# Binding PtsN with a helical minibinder

How can one small protein suit a surface that mixes positive charge, negative charge and exposed hydrocarbon? That is the problem at this site on PtsN, the nitrogen regulatory IIA component of the phosphotransferase system from Parvularcula. An arginine-rich helix, an acidic loop and several nonpolar side chains all give up contact with water when covered, and a binder must repay that cost.

Target sequence: MANDLSAFLAKEDIILGLNARCKRGALKALADHAARRLDLDADKVFEALMSREQLGSTGIGRGIAIPHAKIALDRLHMTFARVAKPIDFDAVDDEPVDLLFLLLAPEEATTDHLKALARVARLVRPVEAQKSLRGAGSEEGVYGLLTGFLNVRAA

Starting binder, 91 residues: MTFEEKRARMFELFGENGRELGAKVLEQIRIDLGEPGNEPYTREDFLLDMFILAGEILAATAQVFRNDPEMQEELRRQARIVHAFFRRLLN

Predicted structure:
């Protein structure tokens, strides 16, 4: 049985050198990427991400954030990004963030959105997963790590 | 719109959304506990799930009141309080 999160991540949506120096810049870069990939209005994606962020940081600790929003889409979309120099994200543990998991969900998807958030948060919690994601040298390597992590529970 | 009409609409939106979200969180806990090779569902896992859920409740509420600037400002103030609460619990 396929893991539902791995169905929403493509190799093209792995960014190992996100050019961002702050939370706003990171959200803008992620929105621009997703808008190109999904043929969306980049300003609307960015506005949705910023509006969600203003209701509480999506930085879940240990250098990880899961920026997310609902927008007009047919299915879930995920983008992974790594930032070379960690940025201030007002994360729940006050640590700067270098690992970003963008999650965009259809406006009417309630169940899948919450499940995806919880699964990503749990999946990246082990220190070994974090080390592997930070140490991987290629998008293909990160893709293999993420799809391996995402598929472990389906076996 | 009268106060009673606003109150009835709020109870409909909150009741249905709150029950659905709570039920889905509980179902995910059961799934995770039942998967082979899973680590146990920890206190930190629960607190992170509640942090995520609290943010989504605030976001859903903000959408309901999207045309009410005073409510938008109040929700942002409450969000900062919720954020500080979870910061203490997770550290």
């Amino acid at each position: 049985m396929a893991n539902d999160l791995s169905a929403f991540l493509a190799k093209e949506d792995i960014i190992l050198g996100l050019n961002a120096r702050c939370k706003r810049g990171a959200l803008k870069a992620l929105a621009d990427h997703a808008a190109r990939r999904l043929d969306l209005d980049a300003d609307k994606v960015f506005e949705a991400l910023m509006s969600r962020e203003q209701l509480g940081s999506t930085g879940i600790g240990r250098g990880i954030a899961i920026p997310h929003a609902k927008i007009a889409l047919d299915r879930l979309h995920m983008t992974f990004a790594r930032v070379a120099k960690p940025i201030d994200f007002d994360a729940v543990d006050d640590e700067p963030v270098d690992l970003l998991f963008l999650l965009l969900a259809p406006e009417e998807a309630t169940t899948d959105h919450l499940k995806a958030l919880a699964r990503v948060a749990r999946l990246v919690r082990p220190v070994e997963a974090q080390k592997s994601l930070r140490g991987a040298g290629s998008e293909e390597g990160v893709y293999g790590l993420l799809t391996g992590f995402l598929n472990v529970r389906a076996a | 719109m009268t106060f009673e009409e606003k109150r009835a609409r709020m109870f409909e939106l909150f009741g249905e959304n709150g029950r659905e979200l709570g039920a889905k969180v509980l179902e995910q806990i059961r799934i995770d506990l039942g998967e082979p090779g899973n680590e146990p569902y920890t206190r930190e896992d629960f607190l992170l799930d509640m942090f995520i859920l609290a943010g989504e409740i605030l976001a859903a509420t903000a959408q309901v009141f999207r045309n009410d600037p005073e409510m938008q400002e109040e929700l942002r103030r409450q969000a900062r309080i919720v954020h500080a609460f979870f910061r203490r619990l997770l550290n």

All structures and binding outcomes here are computed, not measured. Each variant is built on and compared with the baseline, the best design so far. Changes are always in the binder, and target residues are identified as such.

## The charged rim and helix 3

Problem: Binder E44, in helix 2, forms salt bridges with target R62 and R125, while F86, in helix 3, grazes target V92. Is E44D/F86R predicted to improve binding?

Solution: No, it is a predicted regression, and the start remains the baseline. The model cannot place this variant reliably, so its contacts are unknown. The shorter aspartate may struggle to reach the arginines, or R86 may suit a nonpolar neighbour poorly.

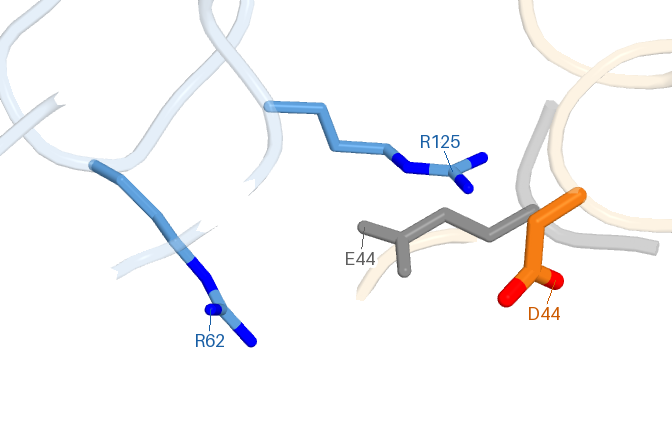
E44D beside target R62 and R125, with the old side chain gray, the new one orange and target residues blue. In every panel, a dashed line is a polar contact in that particular model; the text goes by what most predictions agree on, which may be fewer bonds.

Problem: Binder D32, in helix 1, pairs with target R153. In helix 3, R87 bridges to target D90 and D94. What is the predicted consequence of D32E/R87P?

Solution: Greatly reduced binding is predicted, and neither change is kept. No dependable structure emerges, but proline is a reasonable suspect: it removes the charge facing the acidic loop and tends to disrupt helices.

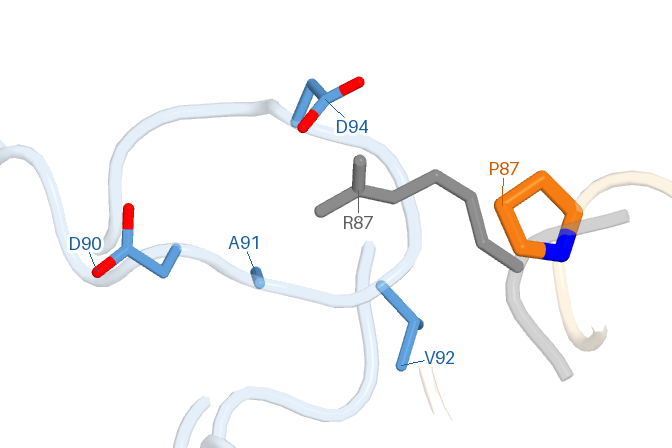
R87P beside target D90, A91, V92 and D94.

Problem: Binder E20, in helix 1, brushes target T110 and T111, and F86 grazes target V92. The binder's terminal N91 hydrogen-bonds to the backbone of target V92 and rests against target D93. What happens with E20S/F86I/N91R?

Solution: Predicted binding stays about level, so the baseline stands. I86 sits more firmly against target V92, but S20 and R91 find no lasting partners. Elsewhere, salt bridges form to target R122 and R125 while the bridge to target D90 disappears. Gains and losses may cancel.

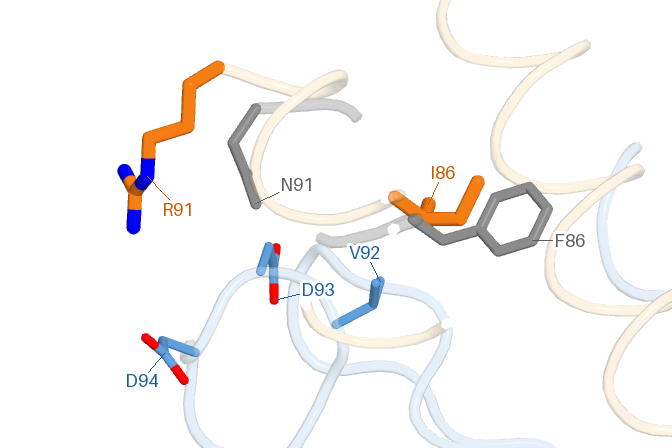
N91R and F86I beside target V92, D93 and D94.

## Helix 1, its loop and the target's Q54 edge

Problem: Binder V25, in helix 1, has no persistent target contact, and R76, in helix 3, skims target Q54 and L55. How does V25L/R76A bind compared with the baseline?

Solution: It is predicted to bind far more tightly and becomes the baseline. L25 just reaches target L114 and A118, while A76 keeps the same light contacts. Binder Q28 now lies against target K115, and D32 gains a salt bridge to target R119. Leucine may seat helix 1 better, though its effect cannot be separated from that of R76A.

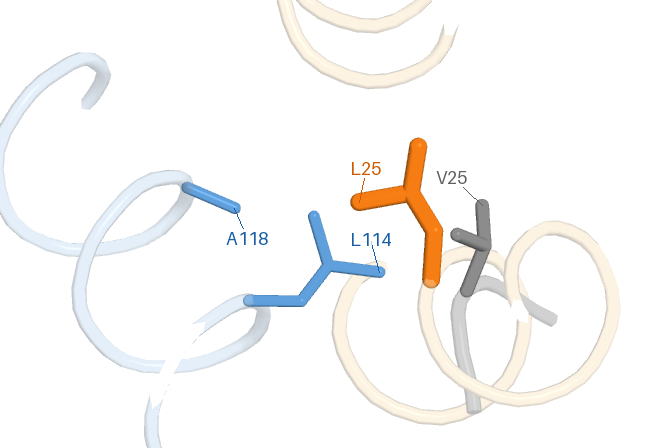
V25L beside target L114 and A118.

Problem: Binder K24, in helix 1, leans on target T111. In the following loop, E35 pairs with target R119 and P36 rests on target R153. What is the likely effect of K24T/E35Y/P36D?

Solution: Likely no real change in computed binding, so the baseline stays. T24 contacts target T111, L114 and K115, and Y35 only brushes the target's chain ends. D36 gains a salt bridge to target R122 as binder D32 loses its own, which suggests an exchange with little net benefit.

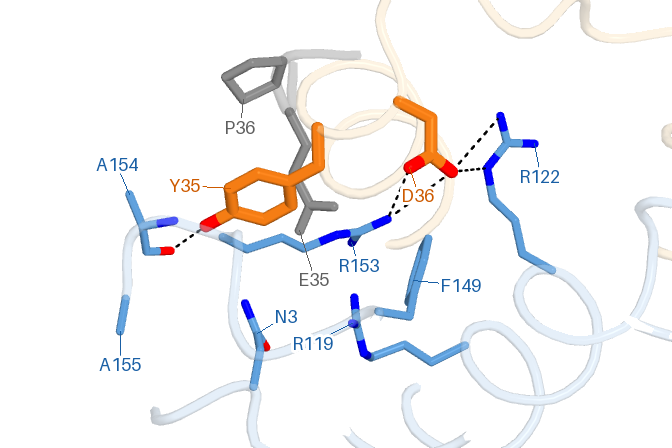
E35Y and P36D among target N3, R119, R122 and R153.

## Helices 2 and 3 against the target's loops

Problem: Binder E44 bridges to target R62 and R125. In helix 3, H83 hydrogen-bonds to the backbone of target D90, as N91 does to that of target V92. Does E44W/H83Y/N91V improve predicted binding?

Solution: No, the model gives a regression, and the changes are dropped. Y83 hydrogen-bonds to the backbone of target D90, A91 and V92, but V91 merely touches target D93 and W44 hardly reaches target R62. Losing the charge pairs at position 44 plausibly outweighs the new bonds.

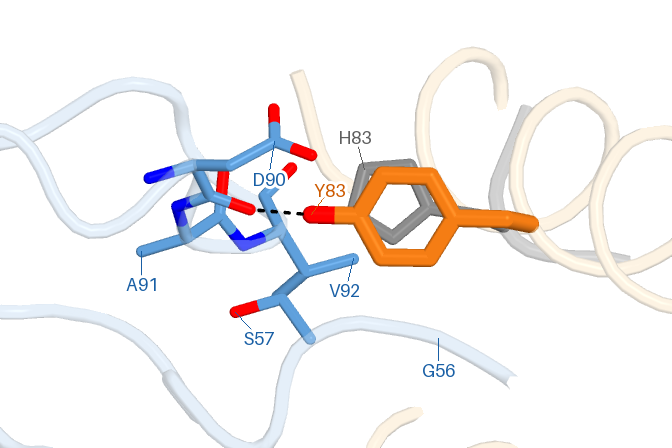
H83Y beside target S57, D90, A91 and V92.

Problem: Binder H83 and N91 still hold the backbone of target D90 and V92, respectively. What is the binding consequence of H83F/N91Q?

Solution: Essentially unaltered binding is predicted, leaving the baseline in place. Both hydrogen bonds go, but F83 nestles against target G56, S57 and V92, and binder D45 gains a bridge to target R122. Those backbone bonds appear replaceable.

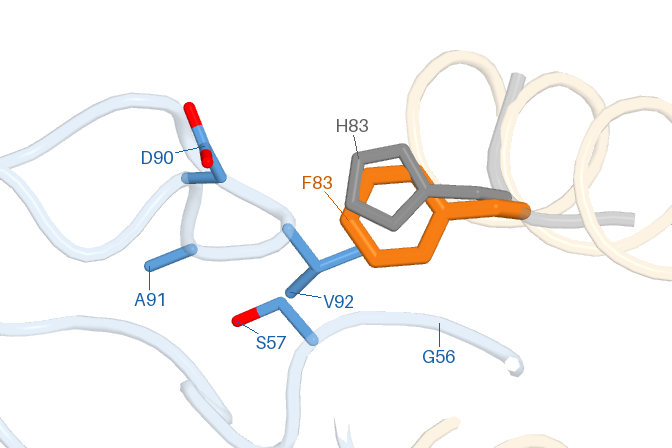
H83F beside target G56, S57, D90 and V92.

Problem: In binder helix 2, D45 pairs with target R125 and F51 covers target V92. Binder A76 skims target Q54 and L55. What happens when the binder carries D45A/F51Y/A76R?

Solution: Predicted binding improves, and all three changes carry forward. Y51 retains the contact with target V92 and adds packing and a backbone hydrogen bond at target S57. A45 lies against target R125, and the restored R76 against target Q54. Tyrosine may help by adding a hydroxyl without sacrificing the ring, but no variant isolates it.

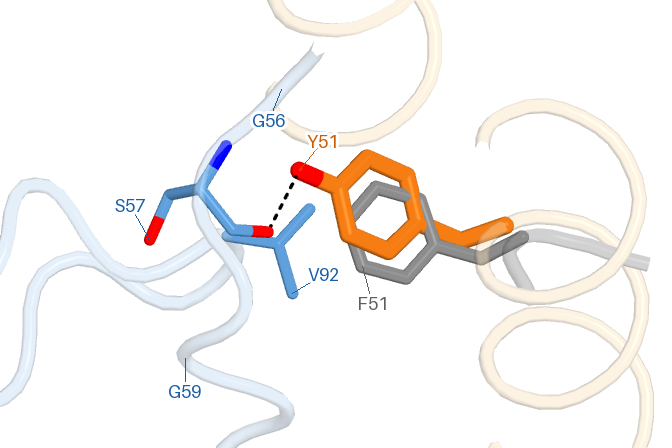
F51Y beside target G56, S57, G59 and V92.

## Along the target's basic helix

Problem: Binder D32 bridges to target R119 and R122, P36 grazes target R153, and N91 holds target V92 and D93. How does D32E/P36G/N91Q compare with the baseline?

Solution: In the model it binds much as the baseline does, and it is not adopted. E32 preserves both salt bridges, suggesting that either acid can serve here. G36 and Q91 make no stable target contact, at little apparent cost.

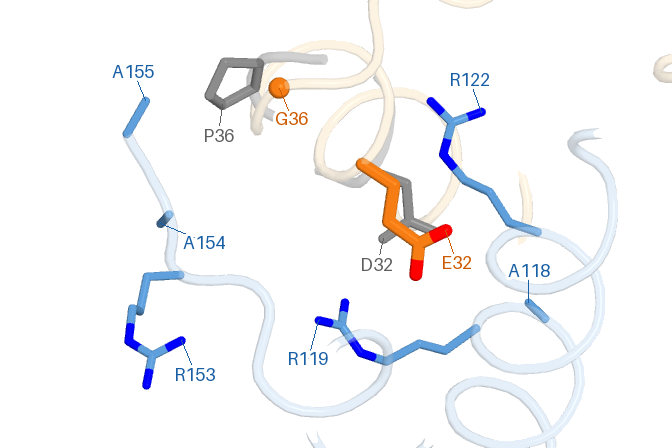
D32E and P36G near target R119, R122 and R153.

Problem: Binder L21, in helix 1, presses on target L114. D32 pairs with target R119 and R122, and R76 rests on target Q54. What is the likely effect of L21P/D32E/R76Q?

Solution: A large loss in binding is expected, so the baseline stands. P21 loses target L114, binder K24 leaves target T111, and E32 forms neither salt bridge, although Q76 hydrogen-bonds to target Q54. Since the previous variant tolerates D32E, distortion of helix 1 by proline is the likelier cause.

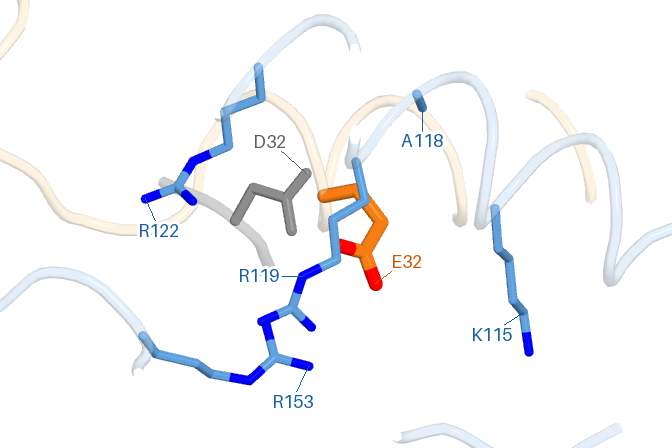
D32E beside target A118, R119 and R122.

Problem: Binder K24 contacts target T111, and R76 contacts target Q54. In helix 2, L48 lightly touches target I60, V92 and R125. Is K24A/L48V/R76L a predicted improvement?

Solution: Yes, computed binding improves, making this the baseline. A24 fits against target T111 and K115, V48 against target I60, and L76 against target Q54. Binder Q28 and N91 gain hydrogen bonds to target N3 and D94, respectively. Smaller side chains may let the helices settle closer, and shedding positive charge may suit the basic surface.

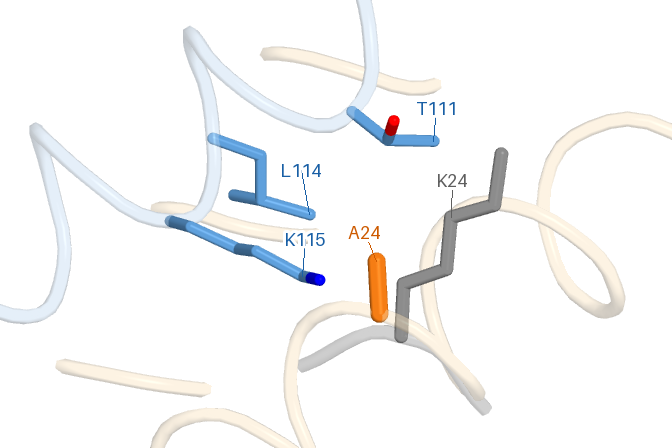
K24A beside target T111, L114 and K115.

Problem: Binder Q28, in helix 1, hydrogen-bonds to target N3 and lies along target K115. In the binder's loop, E39 touches target P126. What is the consequence of Q28F/E39Y?

Solution: Sharply reduced binding is predicted, and the variant is set aside. Y39 still touches target P126, but F28 turns to target L117 and A118, and binder D32 and E35 both lose their bridges to target R119. The bulky ring at position 28 may upset this polar network.

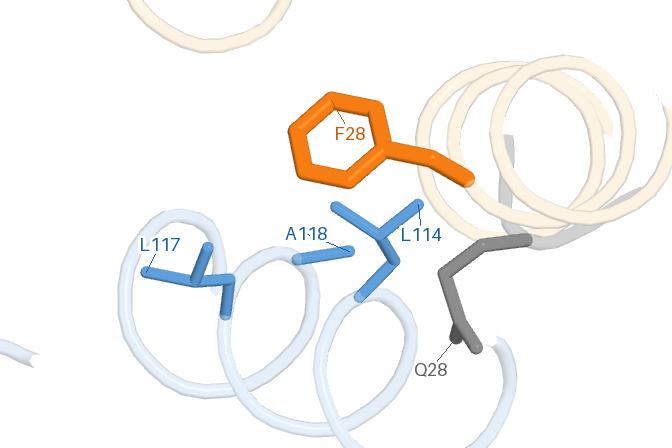
Q28F near target L114, L117 and A118, with the old binder laid onto the new pose.

## Around target L55 and the acidic loop

Problem: Binder E20 rests on target T111, while A59, in helix 2, just reaches target R52 and L55. What happens to binding with E20Q/A59K?

Solution: It stays roughly level in the model, and the baseline is retained. K59 hydrogen-bonds to target S51 and lies along target R52 and L55. However, Q20 makes only glancing contact and binder E56 loses target L114, which may offset the gain.

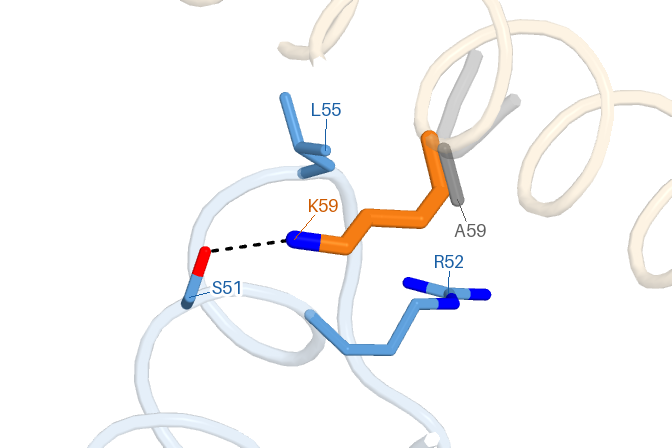
A59K beside target S51, R52 and L55.

Problem: Binder A45 sits against target R125. In helix 3, L75 brushes target L55 and R87 bridges to target D90 and D94. How does A45R/L75H/R87W bind relative to the baseline?

Solution: It is predicted to bind far more weakly and is not kept. The binder shifts, losing helix 1 contacts. R45 lands near the likewise positive target R122, W87 trades the salt bridges for packing on target G61, V92 and D93, and H75 still brushes target L55. Repulsion and lost charge pairing probably both contribute.

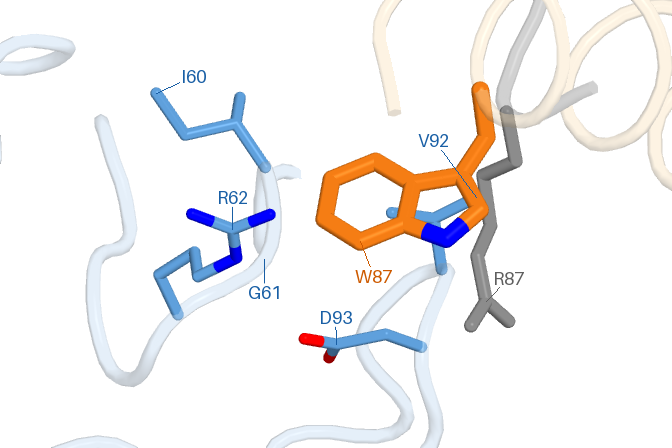
R87W near target G61, V92 and D93, with the old binder laid onto the new pose.

Problem: Binder P36 now lacks a steady partner, L58 in helix 2 grazes target L55, and N91 hydrogen-bonds to target V92 and D94. What is the likely effect of P36E/L58F/N91Q?

Solution: No real change is predicted, and the baseline holds. F58 makes fuller contact with target L55, E36 skims target V152, and Q91 gives up the hydrogen bonds. These small effects may balance.

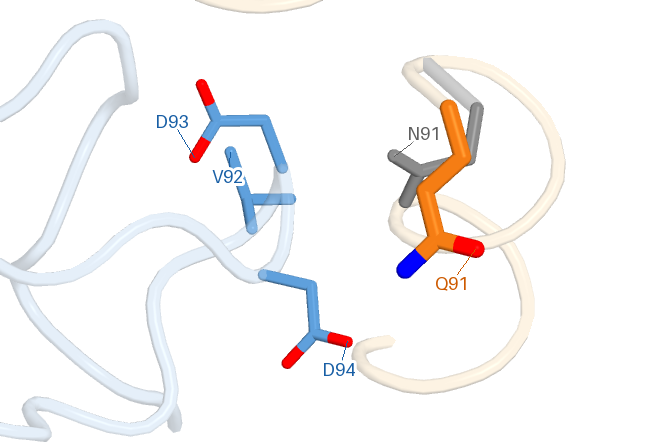
N91Q beside target V92, D93 and D94.

## The whole interface

The best design overall is the start plus K24A/V25L/D45A/L48V/F51Y/R76L. Its interface is confidently modelled, and its predicted binding is far better than the start's.

Its sequence: MTFEEKRARMFELFGENGRELGAALLEQIRIDLGEPGNEPYTREAFLVDMYILAGEILAATAQVFRNDPEMQEELLRQARIVHAFFRRLLN

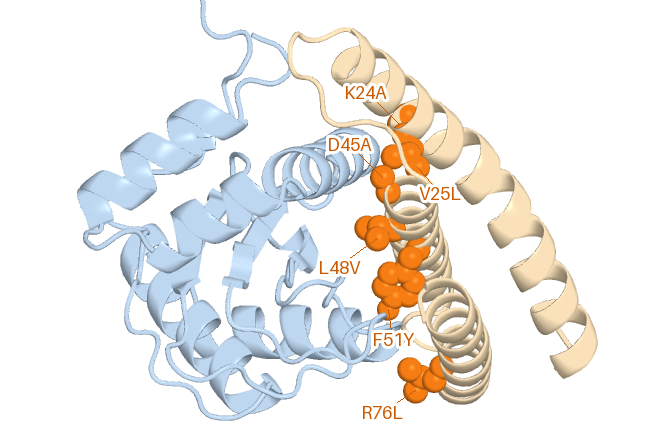
The final complex, with the target pale blue, the binder pale orange and side chains that differ from the start as orange spheres.

The predictions favor complementary charges around a closely fitted nonpolar centre. Binder acids at 32, 35, 44, 49 and 56 meet target R119, R62, R125 and R52, while arginine at 87 pairs with target D90 and D94.

Between them, the favored design puts L21 and I52 against target L114 and L117, V48 against target I60, and Y51 against target S57 and V92. It has leucines at 25 and 76, small side chains at 24 and 45, and a polar glutamine at 28. Because changes come in groups, these individual preferences remain inferences. Binder positions 20, 36 and 91 appear more forgiving.

The predictions argue against proline in the contacting helices, a bulky ring at 28, positive charge at 45, and giving up E44 or R87.